A largely helical surface that mixes acidic, basic and aromatic side chains poses an awkward chemical problem: a binder must cover the nonpolar parts while compensating any polar group it strips of water. The surface studied here belonged to an acylphosphatase from Actinomyces, and the binder was a 64-residue miniprotein. All structures and outcomes were computer predictions, and none was measured.

Target sequence: MNIFSRLRGSGSAPGSSPAASDPDAPAGAGMRTIRALVSGQVQGVGFRWYCTEEAQRLGLVGRVSNLPDGDVKVLAQGPADAVSQLVAWLHHGSRWARVDDVRLTELPPGSLTQSDFRPGN

Starting binder sequence: MMTMDELEKLVKKSLGEGSDVKLESYAKDKDIYAFTMDLNGEDMYATFKYDGKDLILLRIPPDQ

Predicted complex (target, then binder):
Amino acid sequence: MNIFSRLRGSGSAPGSSPAASDPDAPAGAGMRTIRALVSGQVQGVGFRWYCTEEAQRLGLVGRVSNLPDGDVKVLAQGPADAVSQLVAWLHHGSRWARVDDVRLTELPPGSLTQSDFRPGN
Amino acid sequence: MMTMDELEKLVKKSLGEGSDVKLESYAKDKDIYAFTMDLNGEDMYATFKYDGKDLILLRIPPDQ
């Protein structure tokens, strides 16, 4: 059984062109920017690689970094539904991680300067 | 607000009433729900959008 046939599996990359000159076409409408602090057994378990893969598949920009205290920091920006999908993913994490908490901070939309999503530090 | 039983009912409705769905866990952000589940004997991760009444399937990743 192939569940993707029910999703109309169009493989188009998420690619929004900001409409900078159209007042009804939101350049930042539906844009969301977040910082998440992820605690638990989240370092040394491939978390950054899987987070990067998930964020890239969602078309997000940002960074995922290990912190000295054992937490992982995630910066992510993009369409609001895509950011929400990443945030929900962070609560599950990678297969070998154990996520105890996700502490989310909303940042001003468009405030990240990254043009891609990569692991940091 | 919603119980796991209520969520499972909505997921079954969205995926098809003949589906053998057992939710294992969920997380949410805003109106997006992400589930791990057993679907017809296979482990599955899927995301849905809640519209106030139904869960609308957004994404099932490829088999891994």

Each variant carried one or more swaps in the binder and was compared with the incumbent, the best design up to that point.

The first variant, D29N+K30R+R59Y, was disfavored by the calculation. It neutralized an acid on the binder's first strand, exchanged one base for another in the following loop and put an aromatic ring on the fourth strand. Neither it nor the starting design was placed reliably on the target, so no contact could explain the difference.

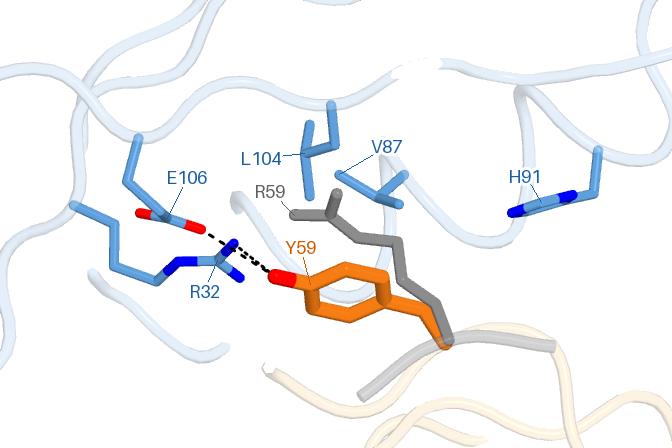
Binder swap R59Y with target R32, V87, H91, L104 and E106, showing the old side chain in gray, the new one in orange and target residues in blue. These views use one predicted model apiece and draw its polar contacts as dashes; only those that persist from model to model count as bonds in the text.

I32T was computed to be unfavorable. A hydrophobic side chain on the binder's second strand became smaller and more polar. The binding mode remained uncertain, leaving the cause open, and the starting design stayed the incumbent.

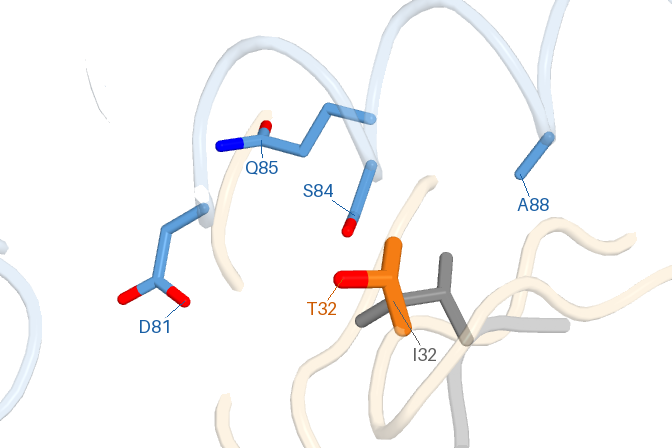
Binder swap I32T with target D81, S84, Q85 and A88.

With D63S, the modelled interface improved, and the swap was carried forward. The binder now took up a defined position, although S63, in its C-terminal loop, made no persistent contact with the target. Removing a negative charge may have helped indirectly.

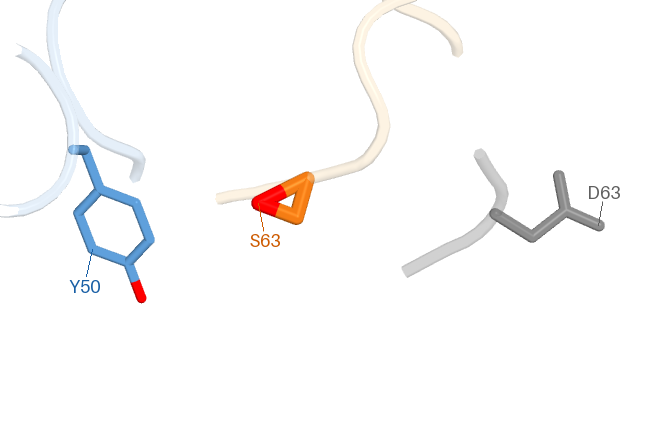
Binder swap D63S with target Y50.

D29N+K49L+L58Y was strongly disfavored by the calculation, and the defined binding mode was lost. In the incumbent, binder D29 formed a salt bridge with target R32, hydrogen-bonded to S84 and lay against S84 and V87. Binder K49, on the third strand, paired with target D81, while binder L58, on the fourth, rested on target Q85. The variant removed the binder's charge from both ion pairs and enlarged a packing residue, any of which could have been costly.

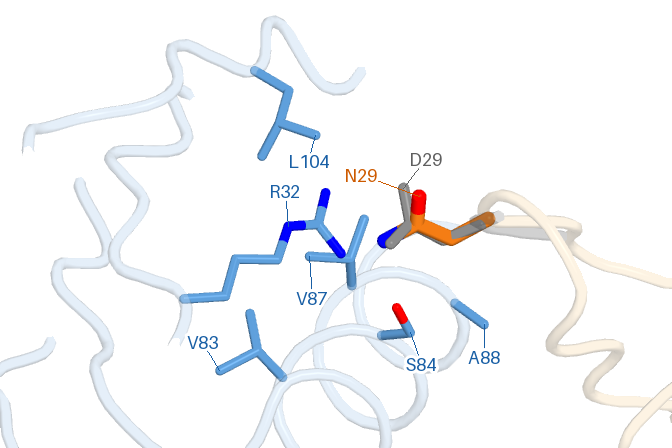
Binder swap D29N with target R32, S84, V87 and A88.

The modelled interface deteriorated sharply with S25D+A27L+T36I, which could not be placed with confidence. All these binder positions had faced target H92: S25 grazed it from the first strand, neighboring A27 packed against it and H91, and T36 met it from the second strand. Added bulk or charge may have crowded the histidines.

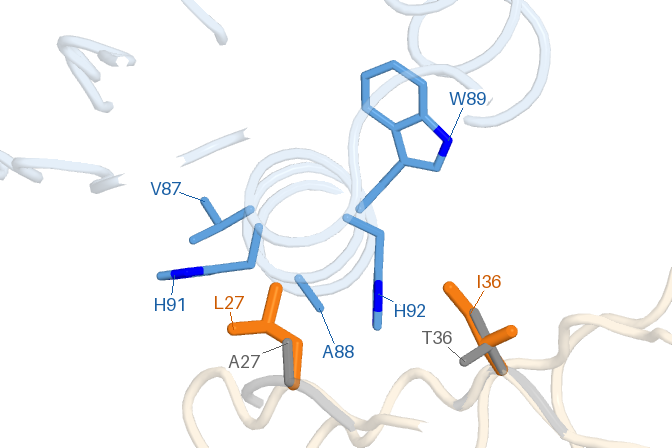
Binder swaps A27L+T36I with target A88, W89, H91 and H92.

L7F+Y45F+P61A was computed to be far more favorable and became the incumbent. On the binder's third strand, F45 packed against target W89 and H92 as the tyrosine had. Position 7 in the first helix and position 61 on the fourth strand had no lasting target contact before or after. The binder shifted, however, bringing its R59 against target R57 and its Q64 against target Y50, with a new hydrogen bond between the backbones of Q64 and target R95. Replacing the rigid proline might have let the tail settle, but no swap was tested separately.

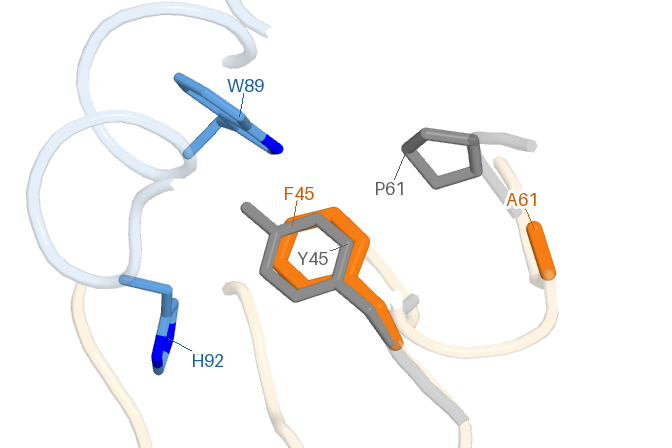
Binder swaps Y45F+P61A with target W89 and H92.

A27Y alone made the modelled interface deteriorate greatly. The tyrosine still touched target H91 and H92, but the binder moved and its S25 lost a hydrogen bond to H92. This suggested that alanine's small size allowed the first strand a close approach that a ring obstructed.

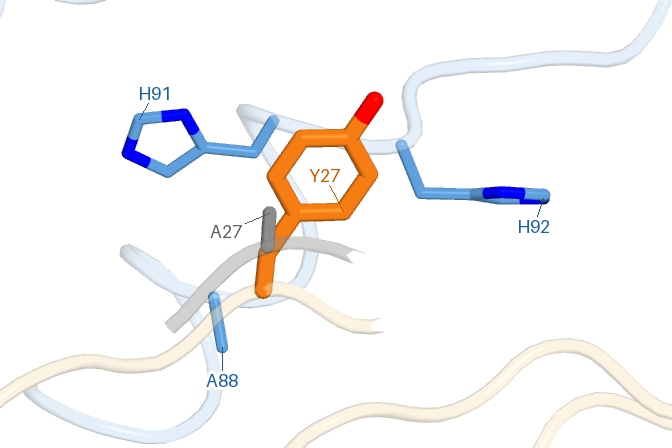
Binder swap A27Y with target A88, H91 and H92.

The calculation heavily disfavored A27V+K28E+R59K, for which no reliable binding mode emerged. Valine added branching beside target H91 and H92, and the charge was reversed at binder K28, which had only brushed target A88 and H91. Binder R59 had formed a salt bridge with target E54 while lying against the like-charged R57. Lysine kept the charge but lacked the flat guanidinium group that lets arginines stack.

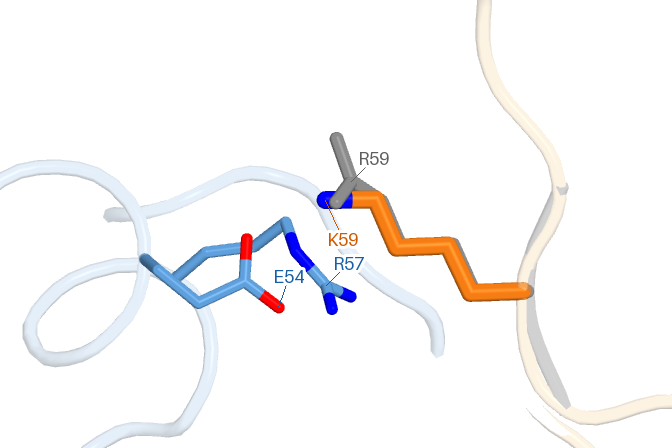
Binder swap R59K with target E54 and R57.

D29L+I32D+F45S was computed to be highly unfavorable, and the binder no longer held a clear position. Leucine could not pair with target R32, aspartate replaced the nonpolar side chain lying on target S84 and Q85, and serine removed the ring that covered target W89 and H92. Each was a plausible cause.

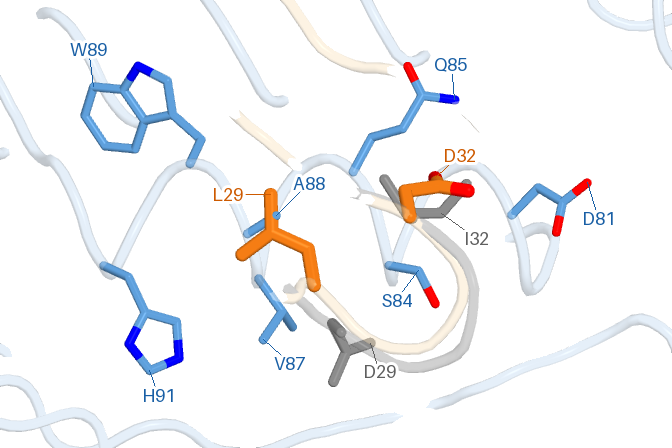
Binder swaps D29L+I32D with target D81, S84, Q85, V87 and A88.

The calculation favored K30Y+F45Y, which became the incumbent with a shift in the binder's placement. In the binder's loop, K30 had pressed a positive charge against target R32, and tyrosine kept the contact without that repulsion. Restored Y45 still packed on target W89 and H92, and its hydroxyl could now hydrogen-bond to the W89 backbone. Either swap could have supplied the gain. The return to tyrosine also hinted that the earlier large improvement owed more to L7F or P61A than to Y45F.

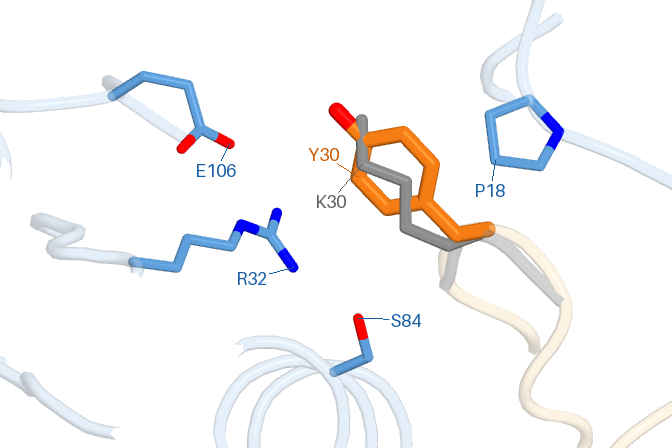
Binder swap K30Y with target P18, R32, S84 and E106.

For A27E+D31E+Y45F, the modelled interface deteriorated severely, leaving no trustworthy placement. Binder A27 had packed on the target histidines and made a backbone hydrogen bond to H92, an arrangement that glutamate may have disrupted. D31E lengthened a loop acid already close to target D81, and Y45F removed the hydroxyl directed at target W89. Since an earlier incumbent had accommodated F45, the acidic swaps seemed likelier causes.

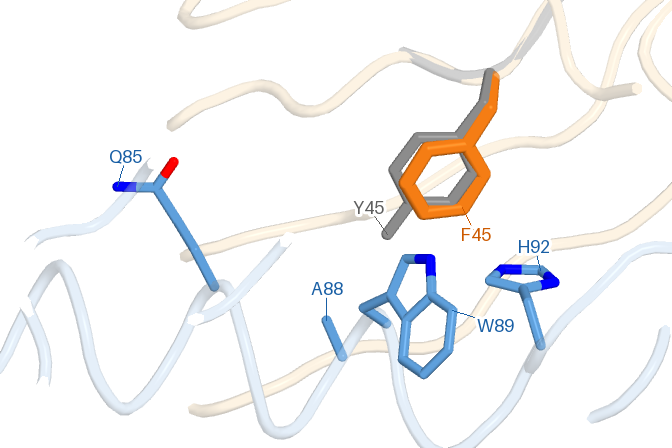
Binder swap Y45F with target Q85, A88, W89 and H92.

D29E was computed to be unfavorable. Glutamate preserved the salt bridge with target R32 and the packing on S84 and V87, but the binder shifted, the hydrogen bond to S84 disappeared, and the carboxylate came near target E106. Side-chain length therefore appeared to matter as well as charge.

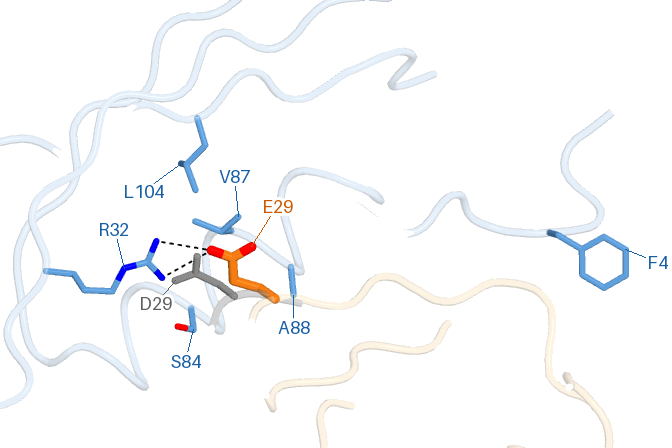
Binder swap D29E with target R32, S84, V87 and A88.

Y26F+A27K+I32K was strongly disfavored by the calculation and yielded no settled complex. On the binder's first strand, phenylalanine retained the ring that had touched target L7. The lysines were more drastic, placing long, charged chains where alanine had fitted against target H91 and H92 and isoleucine against target S84 and Q85.

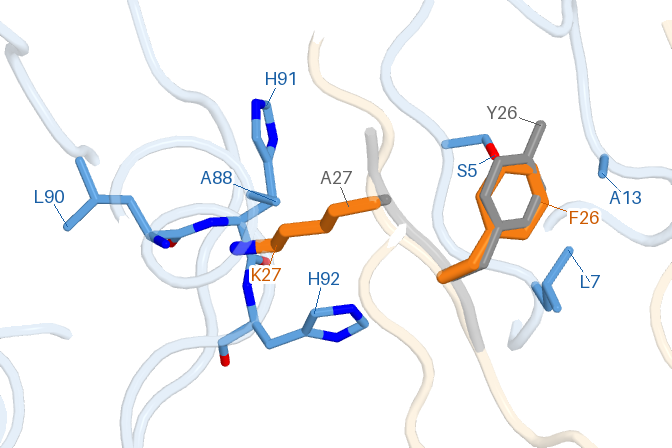
Binder swaps Y26F+A27K with target S5, L7, A88, H91 and H92.

A large deterioration of the modelled interface followed A27F+Y33S+R59Q. Binder F27 packed on target V87, A88 and H91, but lost both the packing and the backbone hydrogen bond with H92. Binder Q59 stayed against target R57 without the salt bridge to E54, and position 33, on the second strand, made no lasting contact in either form. As the binder moved, its A34 lost packing on target A88 and a backbone hydrogen bond to H92, and its K49 separated from target D81. New packing of binder Q64 on target R95 did not compensate. The pattern was consistent with a ring at position 27 levering the sheet out of place.

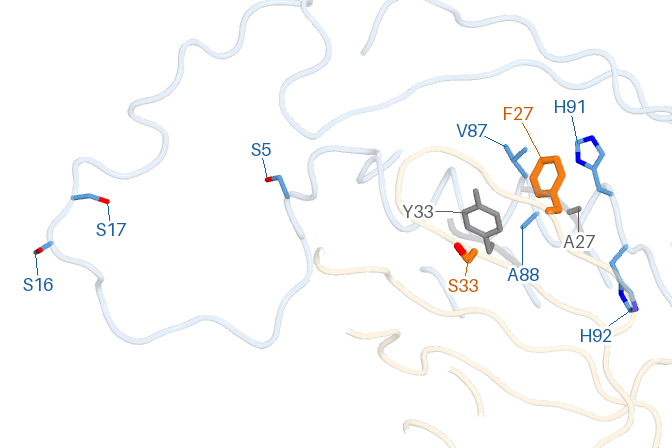
Binder swaps A27F+Y33S with target V87, A88, H91 and H92.

A27T+L58H+R59E was computed to be very unfavorable, and its placement was unresolved. Threonine added a branch beside the target histidines, and histidine made the contact with target Q85 more polar. Glutamate at binder position 59 might have complemented target R57, but would also have faced the acidic E54.

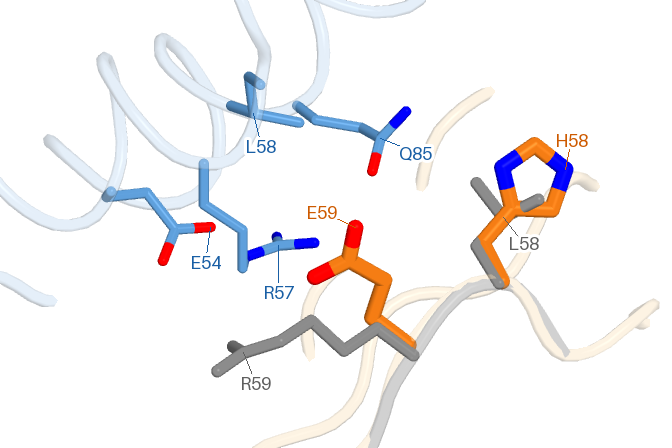
Binder swaps L58H+R59E with target E54, R57 and Q85.

With A27N+Y30E+R59W, the modelled interface again deteriorated greatly, and no dependable contacts remained. Asparagine enlarged position 27, and tryptophan gave up the ion pair with target E54. Glutamate at binder position 30 could in principle have attracted target R32, but any benefit was hidden by the accompanying swaps.

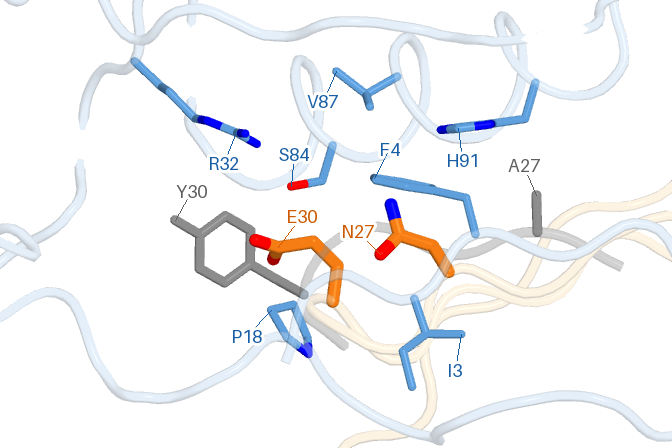
Binder swaps A27N+Y30E with target R32, S84, V87 and H91.

The single swap D29R was heavily disfavored by the calculation, and the binding mode became indeterminate. A long cation replaced the short acid that had engaged target R32 and S84, presumably turning attraction into repulsion.

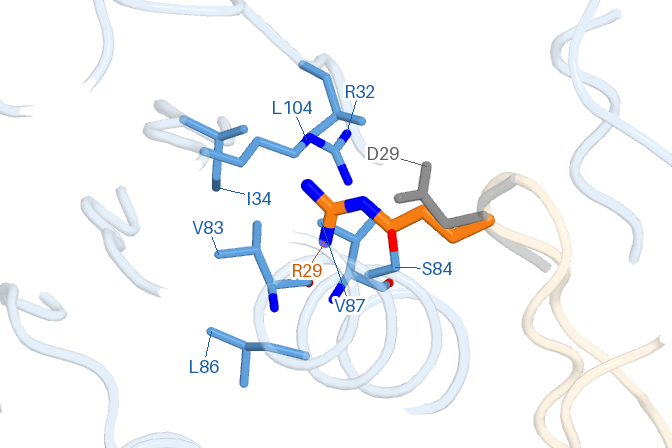
Binder swap D29R with target R32, S84, V87 and L104.

D29K was also computed to be highly unfavorable, with no credible placement. Lysine is slimmer than arginine, so the shared outcome pointed to the charge reversal beside target R32 more than to a particular shape.

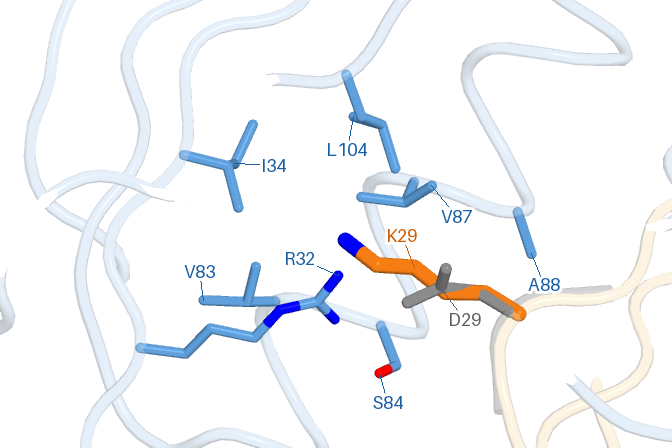
Binder swap D29K with target R32, S84, V87 and L104.

The best design overall carried L7F+K30Y+P61A+D63S, with position 45 back at its original tyrosine. Its interface was confidently predicted and was computed to be far more favorable than that of the starting design.

Final binder sequence: MMTMDEFEKLVKKSLGEGSDVKLESYAKDYDIYAFTMDLNGEDMYATFKYDGKDLILLRIAPSQ

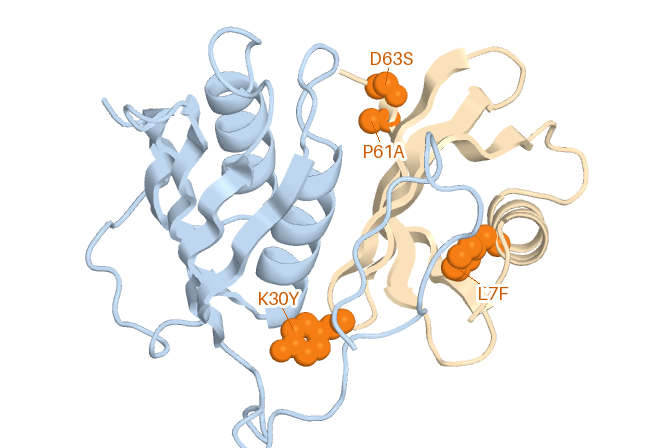
The final complex, with the target in pale blue, the binder in pale orange and side chains that differ from the start as orange spheres.

For this target, the predictions favored a binder sheet lying close against the helix that runs from D81 to H92. The clearest requirements were a small side chain at binder position 27, against target H91 and H92, and a short acid at position 29, engaging target R32 and S84. Every variant that enlarged A27 was strongly disfavored, although only tyrosine was tested alone. At D29, extra length was unfavorable and positive charge much more so.

Other preferences rested mainly on combined swaps and were less certain. The favored binder had an aromatic ring at position 45 over target W89 and H92, tyrosine at 30 beside target R32, and nonpolar I32 and L58 over target S84 and Q85. Its K49 and R59 paired with target D81 and E54, while S25, A34 and T36 surrounded target H92. Its tail, carrying A61 and an uncharged S63, reached target Y50 and R95 through Q64. The predictions argued for avoiding bulk near the target histidines, positive charge facing target R32, polar or charged replacements for binder I32, and swaps that broke the ion pairs around the contact.